Student: The target is an MmcQ/YjbR family DNA-binding protein from Lactobacillus.

Target sequence: MKREELINYLKDAYDVEPEYMWAKYPNFCVFRYGHGRKWFTILMDAPNKTLGIGDSGTTDVIDVRLAPTQIDDLLASKTPGFLPAYHMNKSNWISVVIEQVTKEQLIKLIAASWENTQK

Starting nanobody: EVQLVESGGGLVQTGGSLRLSCTASGSIADVLSMGWYRQVPGTQYELVAGIEHYDDIKYEDSVKGRFTISRDNAKNTLYLQMNSLKPEDTGMYYCAGVFEDSDNDSWGQGTQVTVSS

The two are predicted to dock like this:
Amino acid sequence: MKREELINYLKDAYDVEPEYMWAKYPNFCVFRYGHGRKWFTILMDAPNKTLGIGDSGTTDVIDVRLAPTQIDDLLASKTPGFLPAYHMNKSNWISVVIEQVTKEQLIKLIAASWENTQK
Amino acid sequence: EVQLVESGGGLVQTGGSLRLSCTASGSIADVLSMGWYRQVPGTQYELVAGIEHYDDIKYEDSVKGRFTISRDNAKNTLYLQMNSLKPEDTGMYYCAGVFEDSDNDSWGQGTQVTVSS
């Protein structure tokens, strides 16, 4: 999925609005769980150098909260589109390159993050 | 995980002032962002004022010129000076901060601000 398509999906499926919390990072936005304060996903144009996938430029990723064993399995298998979490805690979060996974996979990962965030 | 505790809320008349304080259990010197949110029940949280790394400051349009955010890193405390208060400023005010490698952002329990006419 592309950035704009993903934002529209989240707004429609979860009744949420993107919150842009950082003037220095104008394309970083969070999506909060229900009426709560916790975000269940964060969308970022993360630097490729920090992601470990290039020397320059950015890549659109979301951070999703998964079970630590699932994170370990995805990263150990080197499954395309899954990276150690940018910004968030790496034990409970993983970065997903939104253009390198199927729409069906992305929808399921976001739903899992929603479920894990209410805990 | 960093804990945040707000204080300074209360009942005040229109035109009055309040100063909110938010004390962190850890250092705020390298916080990615910190700010004050408010909520009227049944609505979304609204960012009132925020401070980013390098002291970049953002205000919601309706509070510009009346509210001032500041911090004291030696005391690990974020402040919101609220002047010329209006009834529409009434709400629960929350301190929130984003710390690197956190599991999520940190929020206080909130402090009630009530502005009477």

Tutor: All structures and binding outcomes here are computed predictions, not laboratory measurements.

Student: Numbering sequentially along each chain, the binder's Asp101 hydrogen-bonds to target His87, backbone to backbone. What does p.Asp101His do?

Tutor: Predicted binding is essentially unchanged, so the starting design remains the current lead. Histidine keeps the bond, presumably because it needs only main-chain atoms.

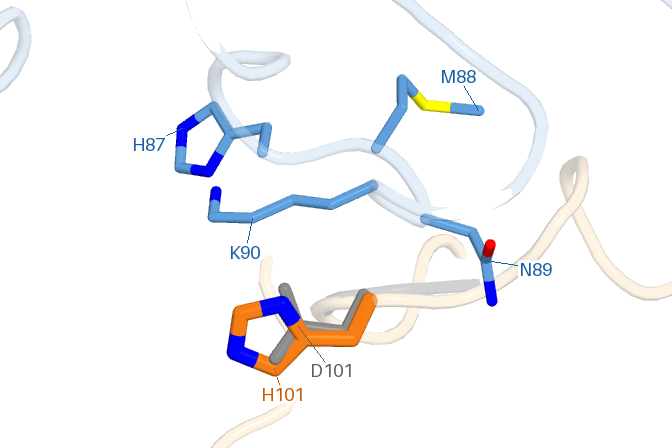
p.Asp101His near target His87 and Asn89, with the old side chain gray, the new one orange and target residues blue. The close-ups each come from a single predicted structure, whose polar contacts are dashed; the text counts only contacts that most of the models share.

Student: What about p.Glu52Leu with p.Asp103Lys? Binder Glu52 contacts target Trp22, Ala23 and Lys24; binder Asp103 forms a salt bridge with target Arg65 and hydrogen-bonds to Asn92 and Trp93.

Tutor: This mutant is less likely to bind, by the model, and has no reliable placement. Lysine may repel target Arg65, but either swap could be responsible.

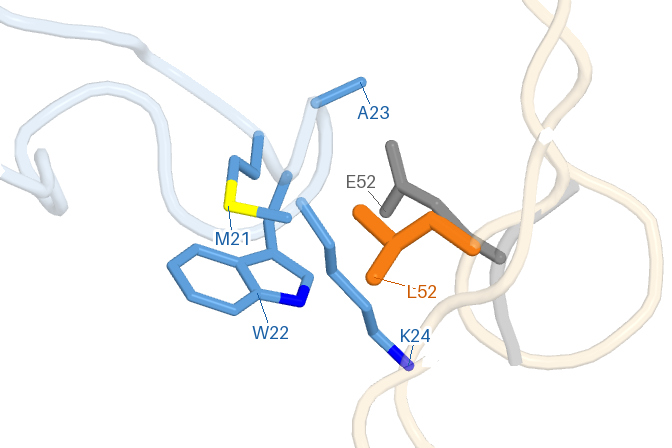
p.Glu52Leu overlaid on the earlier pose, near target Trp22, Ala23 and Lys24.

Student: Next come p.Ser33Val, p.Glu52Trp, p.Asp101Lys and p.Asn104Phe. The original residues touch, respectively, target Trp22, the Trp22–Lys24 stretch, His87, and Lys38 with Trp39.

Tutor: The mutant is a poorer predicted binder. Its pose is uncertain, so the contacts cannot say why.

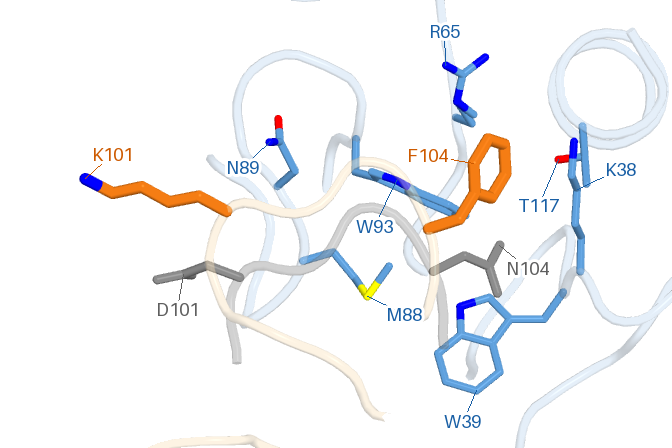
p.Asn104Phe and p.Asp101Lys with target Lys38, Trp39 and Asn89.

Student: And p.Lys58Glu alone, where the lysine only grazes target Tyr20?

Tutor: It is predicted to bind more weakly. No dependable pose emerges, and so faint an original contact does not explain the loss.

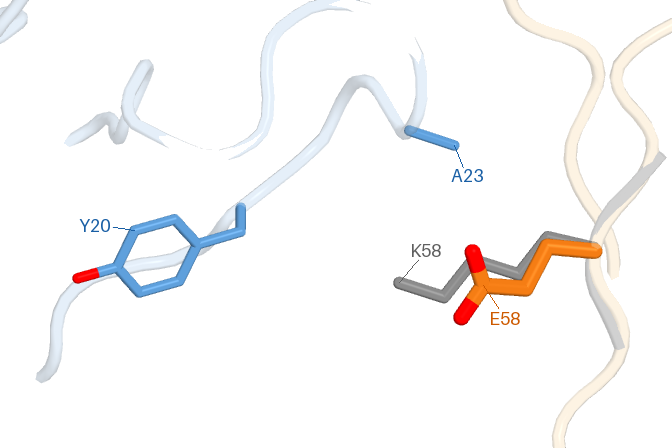
p.Lys58Glu overlaid on the earlier pose, near target Tyr20 and Ala23.

Student: How about p.Ser33Val with p.Asp101Asn? The serine rests against target Trp22 and hydrogen-bonds to it; the aspartate has that backbone bond to target His87.

Tutor: This mutant is predicted to bind much more tightly and becomes the current lead. Asparagine keeps the backbone bond. Valine gives up the hydrogen bond but still lies against target Trp22, which binder Val98 stops touching. A nonpolar side chain may suit that ring, though neither swap is tested alone.

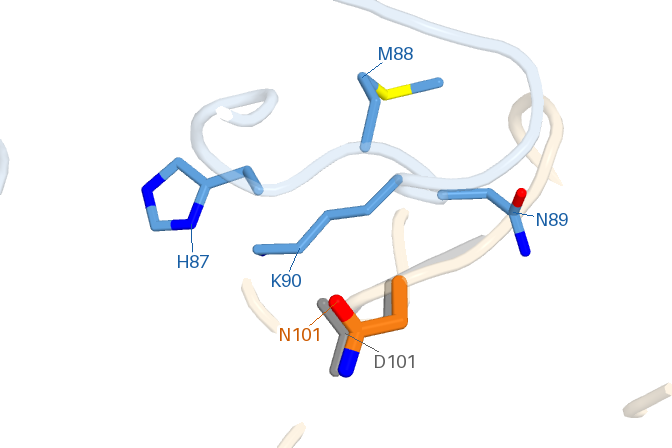
p.Asp101Asn beside target His87 through Lys90.

Student: From there, take p.Glu52Ser, p.Glu100Lys, p.Asn104Thr and p.Asp105Leu. The old residues meet, in order, target Trp22–Lys24, His87, Lys38 with Trp39, and Arg32 with Trp39.

Tutor: Binding becomes far less likely, by the model, which cannot place the mutant reliably. Removing the salt bridge from binder Asp105 to target Arg32 is one possible cause.

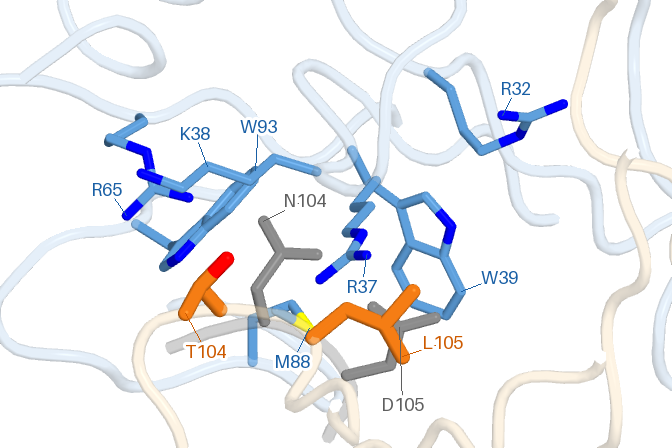
p.Asn104Thr and p.Asp105Leu near target Arg32, Lys38 and Trp39.

Student: What does p.Glu52Asp do? The glutamate lies along target Trp22–Lys24, hydrogen-bonding to the backbone of Ala23 and Lys24.

Tutor: The modelled interface improves, making this the current lead. Aspartate only brushes target Trp22 and Lys24, but binder Leu32 gains a backbone hydrogen bond to that tryptophan, while binder Val33 and Tyr54 reach target Met21 and Lys24, respectively. The shorter side chain may let its neighbours settle closer.

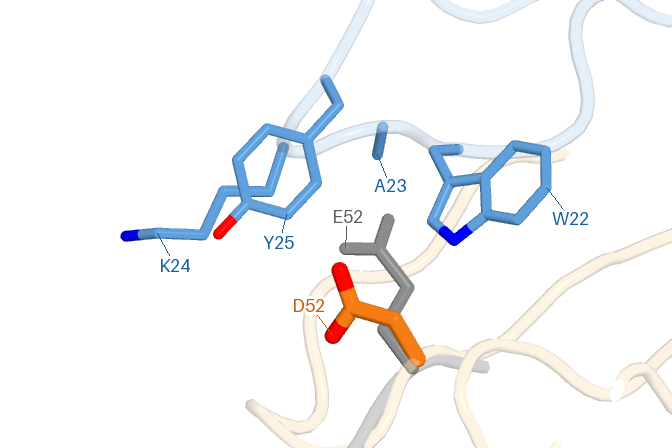
p.Glu52Asp beside target Trp22 through Tyr25.

Student: Binder Leu32 also leans on target His87. What happens with p.Leu32Phe?

Tutor: The result is a poorer predicted binder. The ring keeps leucine's contacts and adds packing against target Trp22, Phe28 and Met44. However, binder Asp103 loses a hydrogen bond to target Trp93, and binder Asn104 its packing against target Trp39. Extra bulk here may disturb the binder's CDR3 loop.

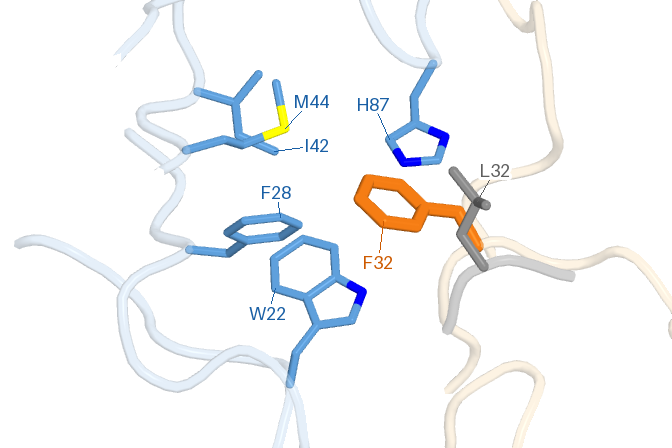
p.Leu32Phe among target Trp22, Phe28, Met44 and His87.

Student: And p.Val33Ser with p.Lys58Glu? The valine touches target Met21 and Trp22, and the lysine now hydrogen-bonds to target Tyr20's backbone.

Tutor: That mutant is predicted to bind far more weakly, with no trustworthy pose. Losing either the nonpolar packing or the hydrogen bond could contribute.

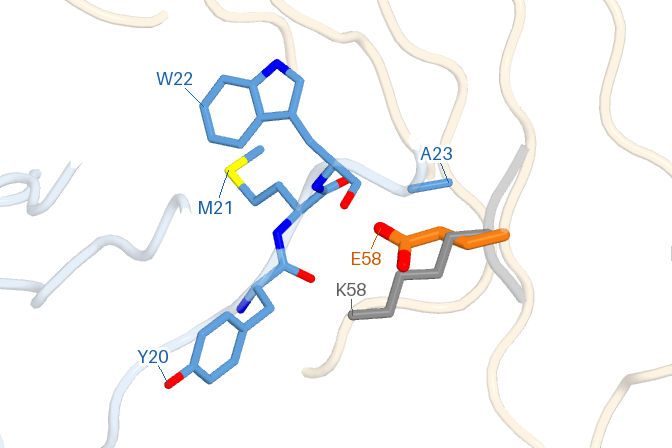
p.Lys58Glu overlaid on the earlier pose, near target Tyr20 through Ala23.

Student: Consider p.Ile57Tyr, p.Phe99Leu, p.Asn104Ala and p.Asp105Leu. The isoleucine skims target Ala23 and the phenylalanine target His87; the asparagine bonds to target Trp39's backbone, and the aspartate pairs with target Arg32.

Tutor: The modelled interface deteriorates sharply, and the binder shifts. Its Leu99 backbone bonds to target Trp22, but its Tyr57 and Ala104 make only glancing contacts and its Leu105 nothing steady. The lost polar side chains may have helped hold CDR3 in place.

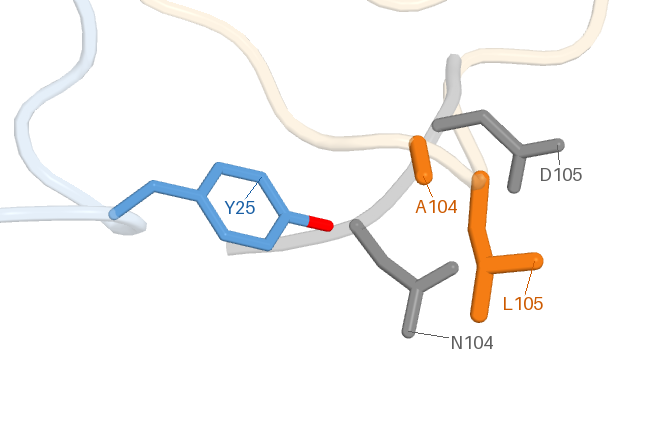
p.Asn104Ala and p.Asp105Leu with target Tyr25, the old binder overlaid on the new pose.

Student: What of p.Leu32Val, p.Asp52Glu, p.Lys58Glu and p.Val98Trp? On the target, the leucine touches Trp22 and His87, the aspartate grazes Trp22 and Lys24, the lysine bonds to Tyr20, and the valine meets Met21, Trp22 and Trp39.

Tutor: This is a better predicted binder and becomes the current lead. Binder Trp98 nestles among target Trp22, Phe28, Trp39, Ile42, His87 and Met88, plausibly filling a largely nonpolar hollow. Binder Val32 stays on target His87, and binder Glu52 hydrogen-bonds to target Tyr25.

Binder Glu58 now bonds to the backbone of target Ala23 and Lys24, and binder Asp56 gains a salt bridge to that lysine. Binder Tyr37 trades target Glu19 for Met21 and Trp22. No swap earns sole credit: p.Lys58Glu, unfavorable earlier, may suit this arrangement or simply be outweighed.

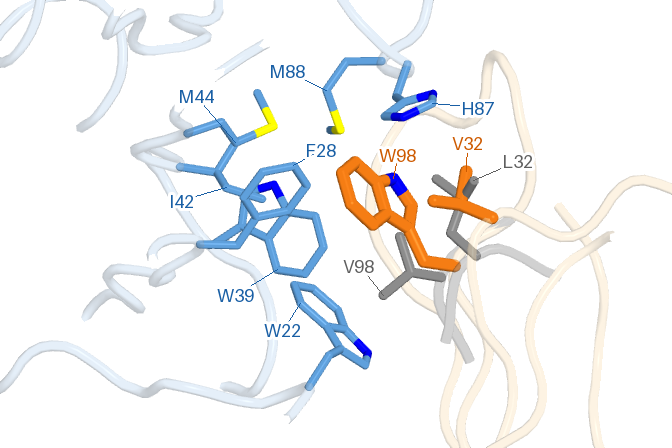
p.Val98Trp and p.Leu32Val among target Trp22, Phe28, Trp39, Ile42, His87 and Met88.

Student: With binder Glu52 bonded to target Tyr25, how does p.Glu52Arg fare?

Tutor: Predicted binding holds about level, and the current lead stays. Arginine lies against target Lys24 and Tyr25; that packing may offset the lost bond and the nearness of two positive charges.

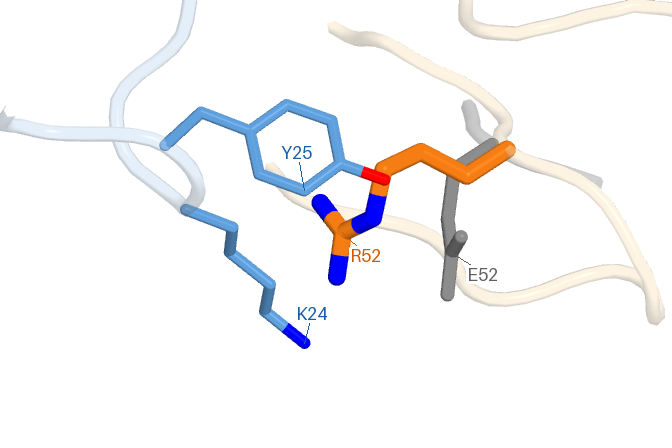
p.Glu52Arg beside target Lys24 and Tyr25.

Student: And p.Asp103Asn? The aspartate still pairs with target Arg65 and hydrogen-bonds to Asn92 and Trp93.

Tutor: The mutant is predicted to bind much more weakly. Asparagine instead bonds to target Trp39's backbone and rests against Trp39, Met88 and Trp93. It is nearly the same size as aspartate but neutral, which suggests the charge facing target Arg65 is what matters.

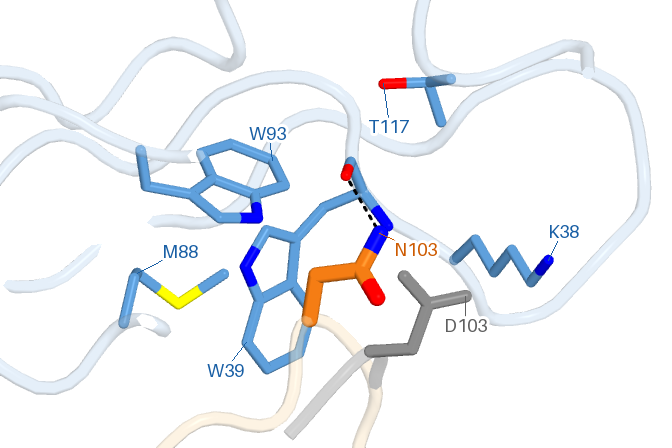
p.Asp103Asn near target Trp39, Met88 and Trp93, the old binder overlaid on the new pose.

Student: What about p.Asn101Glu with p.Asp103Pro? These replace that same aspartate and an asparagine that hydrogen-bonds to target His87, Asn89 and Lys90.

Tutor: By the model, this mutant is far less likely to bind, and its placement is unresolved. Proline cannot form the salt bridge, a plausible cause, though the glutamate may contribute.

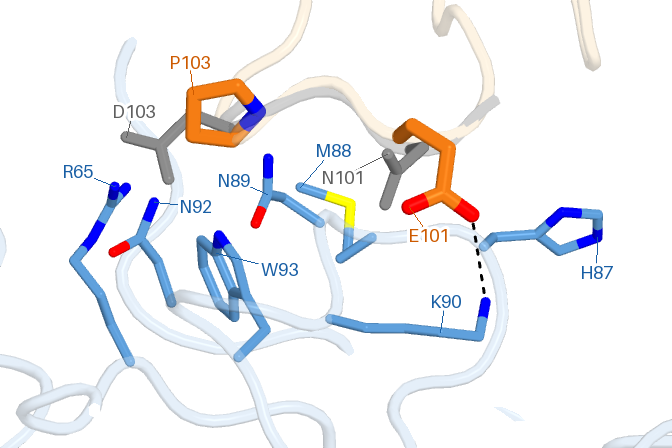
p.Asp103Pro and p.Asn101Glu near target Arg65, His87, Asn89 and Trp93.

Student: Binder Asp56 sits against target Lys24 in a salt bridge. What does p.Asp56Thr change?

Tutor: It is about as good a predicted binder, so the current lead stands. Threonine keeps the packing without the charge, and binder Glu52 loses its bond to target Tyr25. This salt bridge appears dispensable.

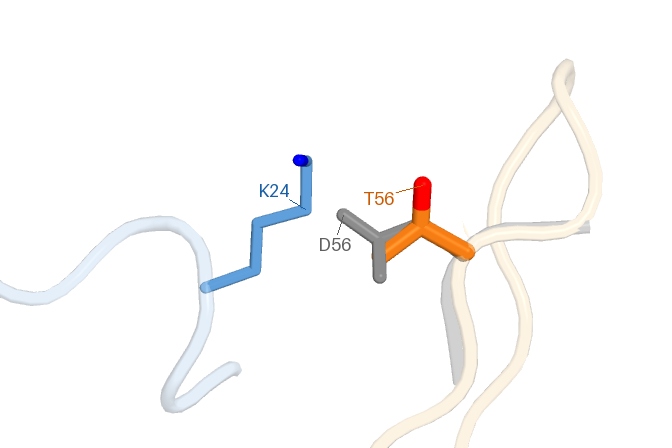
p.Asp56Thr beside target Lys24.

Student: And p.Val32Gly with p.Asp56Asn, replacing residues that touch target His87 and Lys24, respectively?

Tutor: The modelled interface deteriorates greatly. Glycine only brushes target Trp22, asparagine finds no stable partner, and binder Tyr37 loses its bonds to target Met21 and Trp22. Since threonine is tolerated at binder position 56, glycine's missing side chain is suspect, but it is not tested alone.

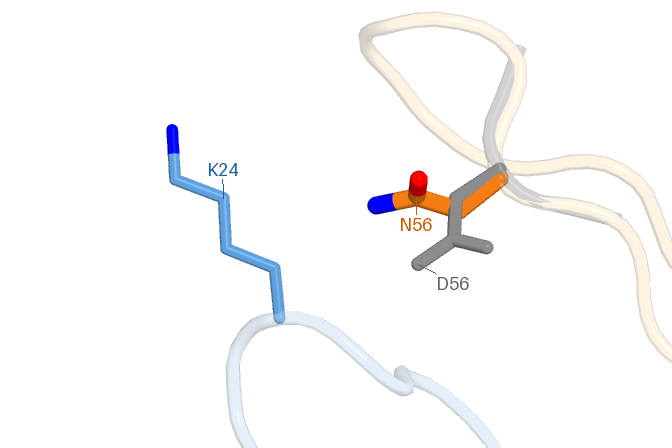
p.Asp56Asn with target Lys24, the old binder overlaid on the new pose.

Student: How about p.Asn101Pro? The asparagine's backbone bonds to target His87 and Asn89, and its side chain to target Lys90's backbone.

Tutor: That gives a much poorer predicted binder. Proline merely skims target His87 through Asn89, and binder Asp103 loses its salt bridge to target Arg65. Proline is rigid and lacks a backbone NH, which probably disrupts the pairing between the loops.

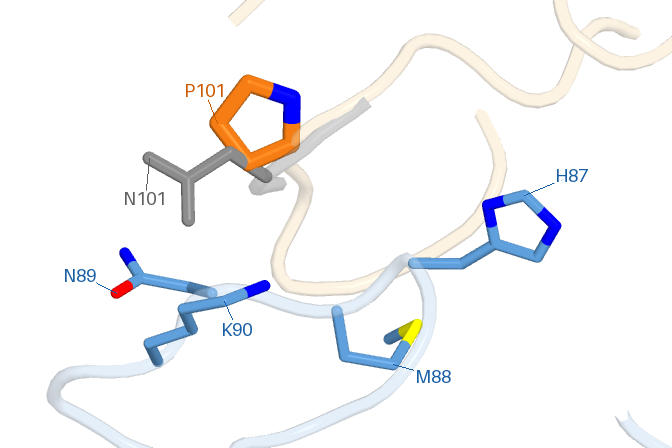
p.Asn101Pro beside target His87 through Lys90.

Student: Take p.Val32Met, p.Glu58Arg, p.Ser102Asn and p.Asp105Asn. The old residues contact, in order, target His87, Ala23 with Lys24, Asn89's backbone, and Arg32 with Trp39.

Tutor: It is predicted to bind far more weakly. Binder Met32 and Asn102 keep the earlier contacts, but binder Arg58 turns to target Tyr20's backbone and binder Tyr37 returns to target Glu19. Binder Asn105 hydrogen-bonds to target Arg32 without a salt bridge. The lost negative charges may be responsible, though the swaps cannot be separated.

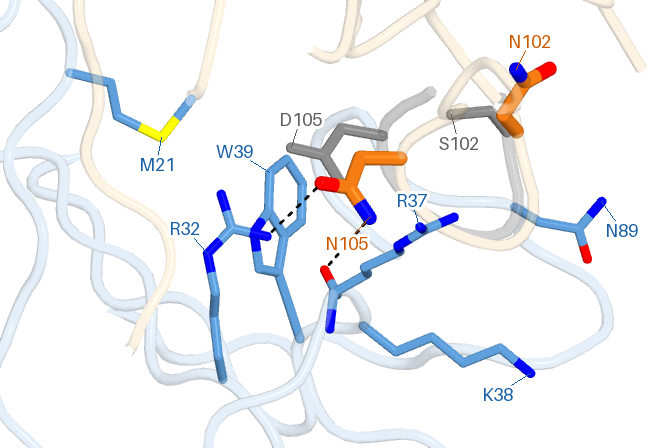
p.Asp105Asn and p.Ser102Asn near target Arg32, Arg37, Trp39 and Asn89.

Student: Which design comes out best overall?

Tutor: The current lead, a far better predicted binder than the start, with a confidently modelled interface. It carries p.Leu32Val, p.Ser33Val, p.Lys58Glu, p.Val98Trp and p.Asp101Asn, with position 52 back to glutamate.

Its sequence: EVQLVESGGGLVQTGGSLRLSCTASGSIADVVVMGWYRQVPGTQYELVAGIEHYDDIEYEDSVKGRFTISRDNAKNTLYLQMNSLKPEDTGMYYCAGWFENSDNDSWGQGTQVTVSS

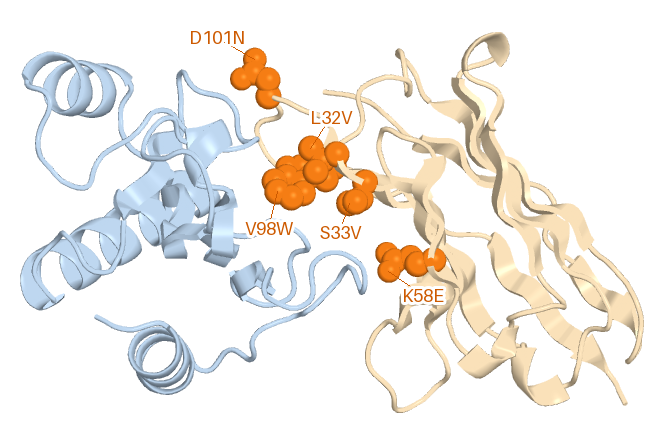
The final complex, with the target pale blue, the binder pale orange and side chains that differ from the start as orange spheres.

Student: So what does this target want from a binder?

Tutor: The predictions favor an interface built around CDR3. The clearest preference is for aspartate at binder position 103, facing target Arg65. Binder positions 101 and 102 pair through their backbones with target His87 and Asn89, leaving some freedom in the side chain at 101. Binder Asn104 against target Trp39 and binder Asp105 against target Arg32 look worth keeping, although they only change alongside other swaps.

Also on the evidence of combined swaps, the predictions favor tryptophan at binder position 98 in the target's aromatic-rich hollow, and valines at binder positions 32 and 33 against target His87 and Trp22. Binder positions 52 and 56 tolerate some variety, while glutamate at 58 seems to depend on its surroundings.

They disfavor removing the charge at binder position 103, proline at 101, and phenylalanine or possibly glycine at 32. Added packing does not ensure tighter predicted binding when it comes at the expense of CDR3's contacts.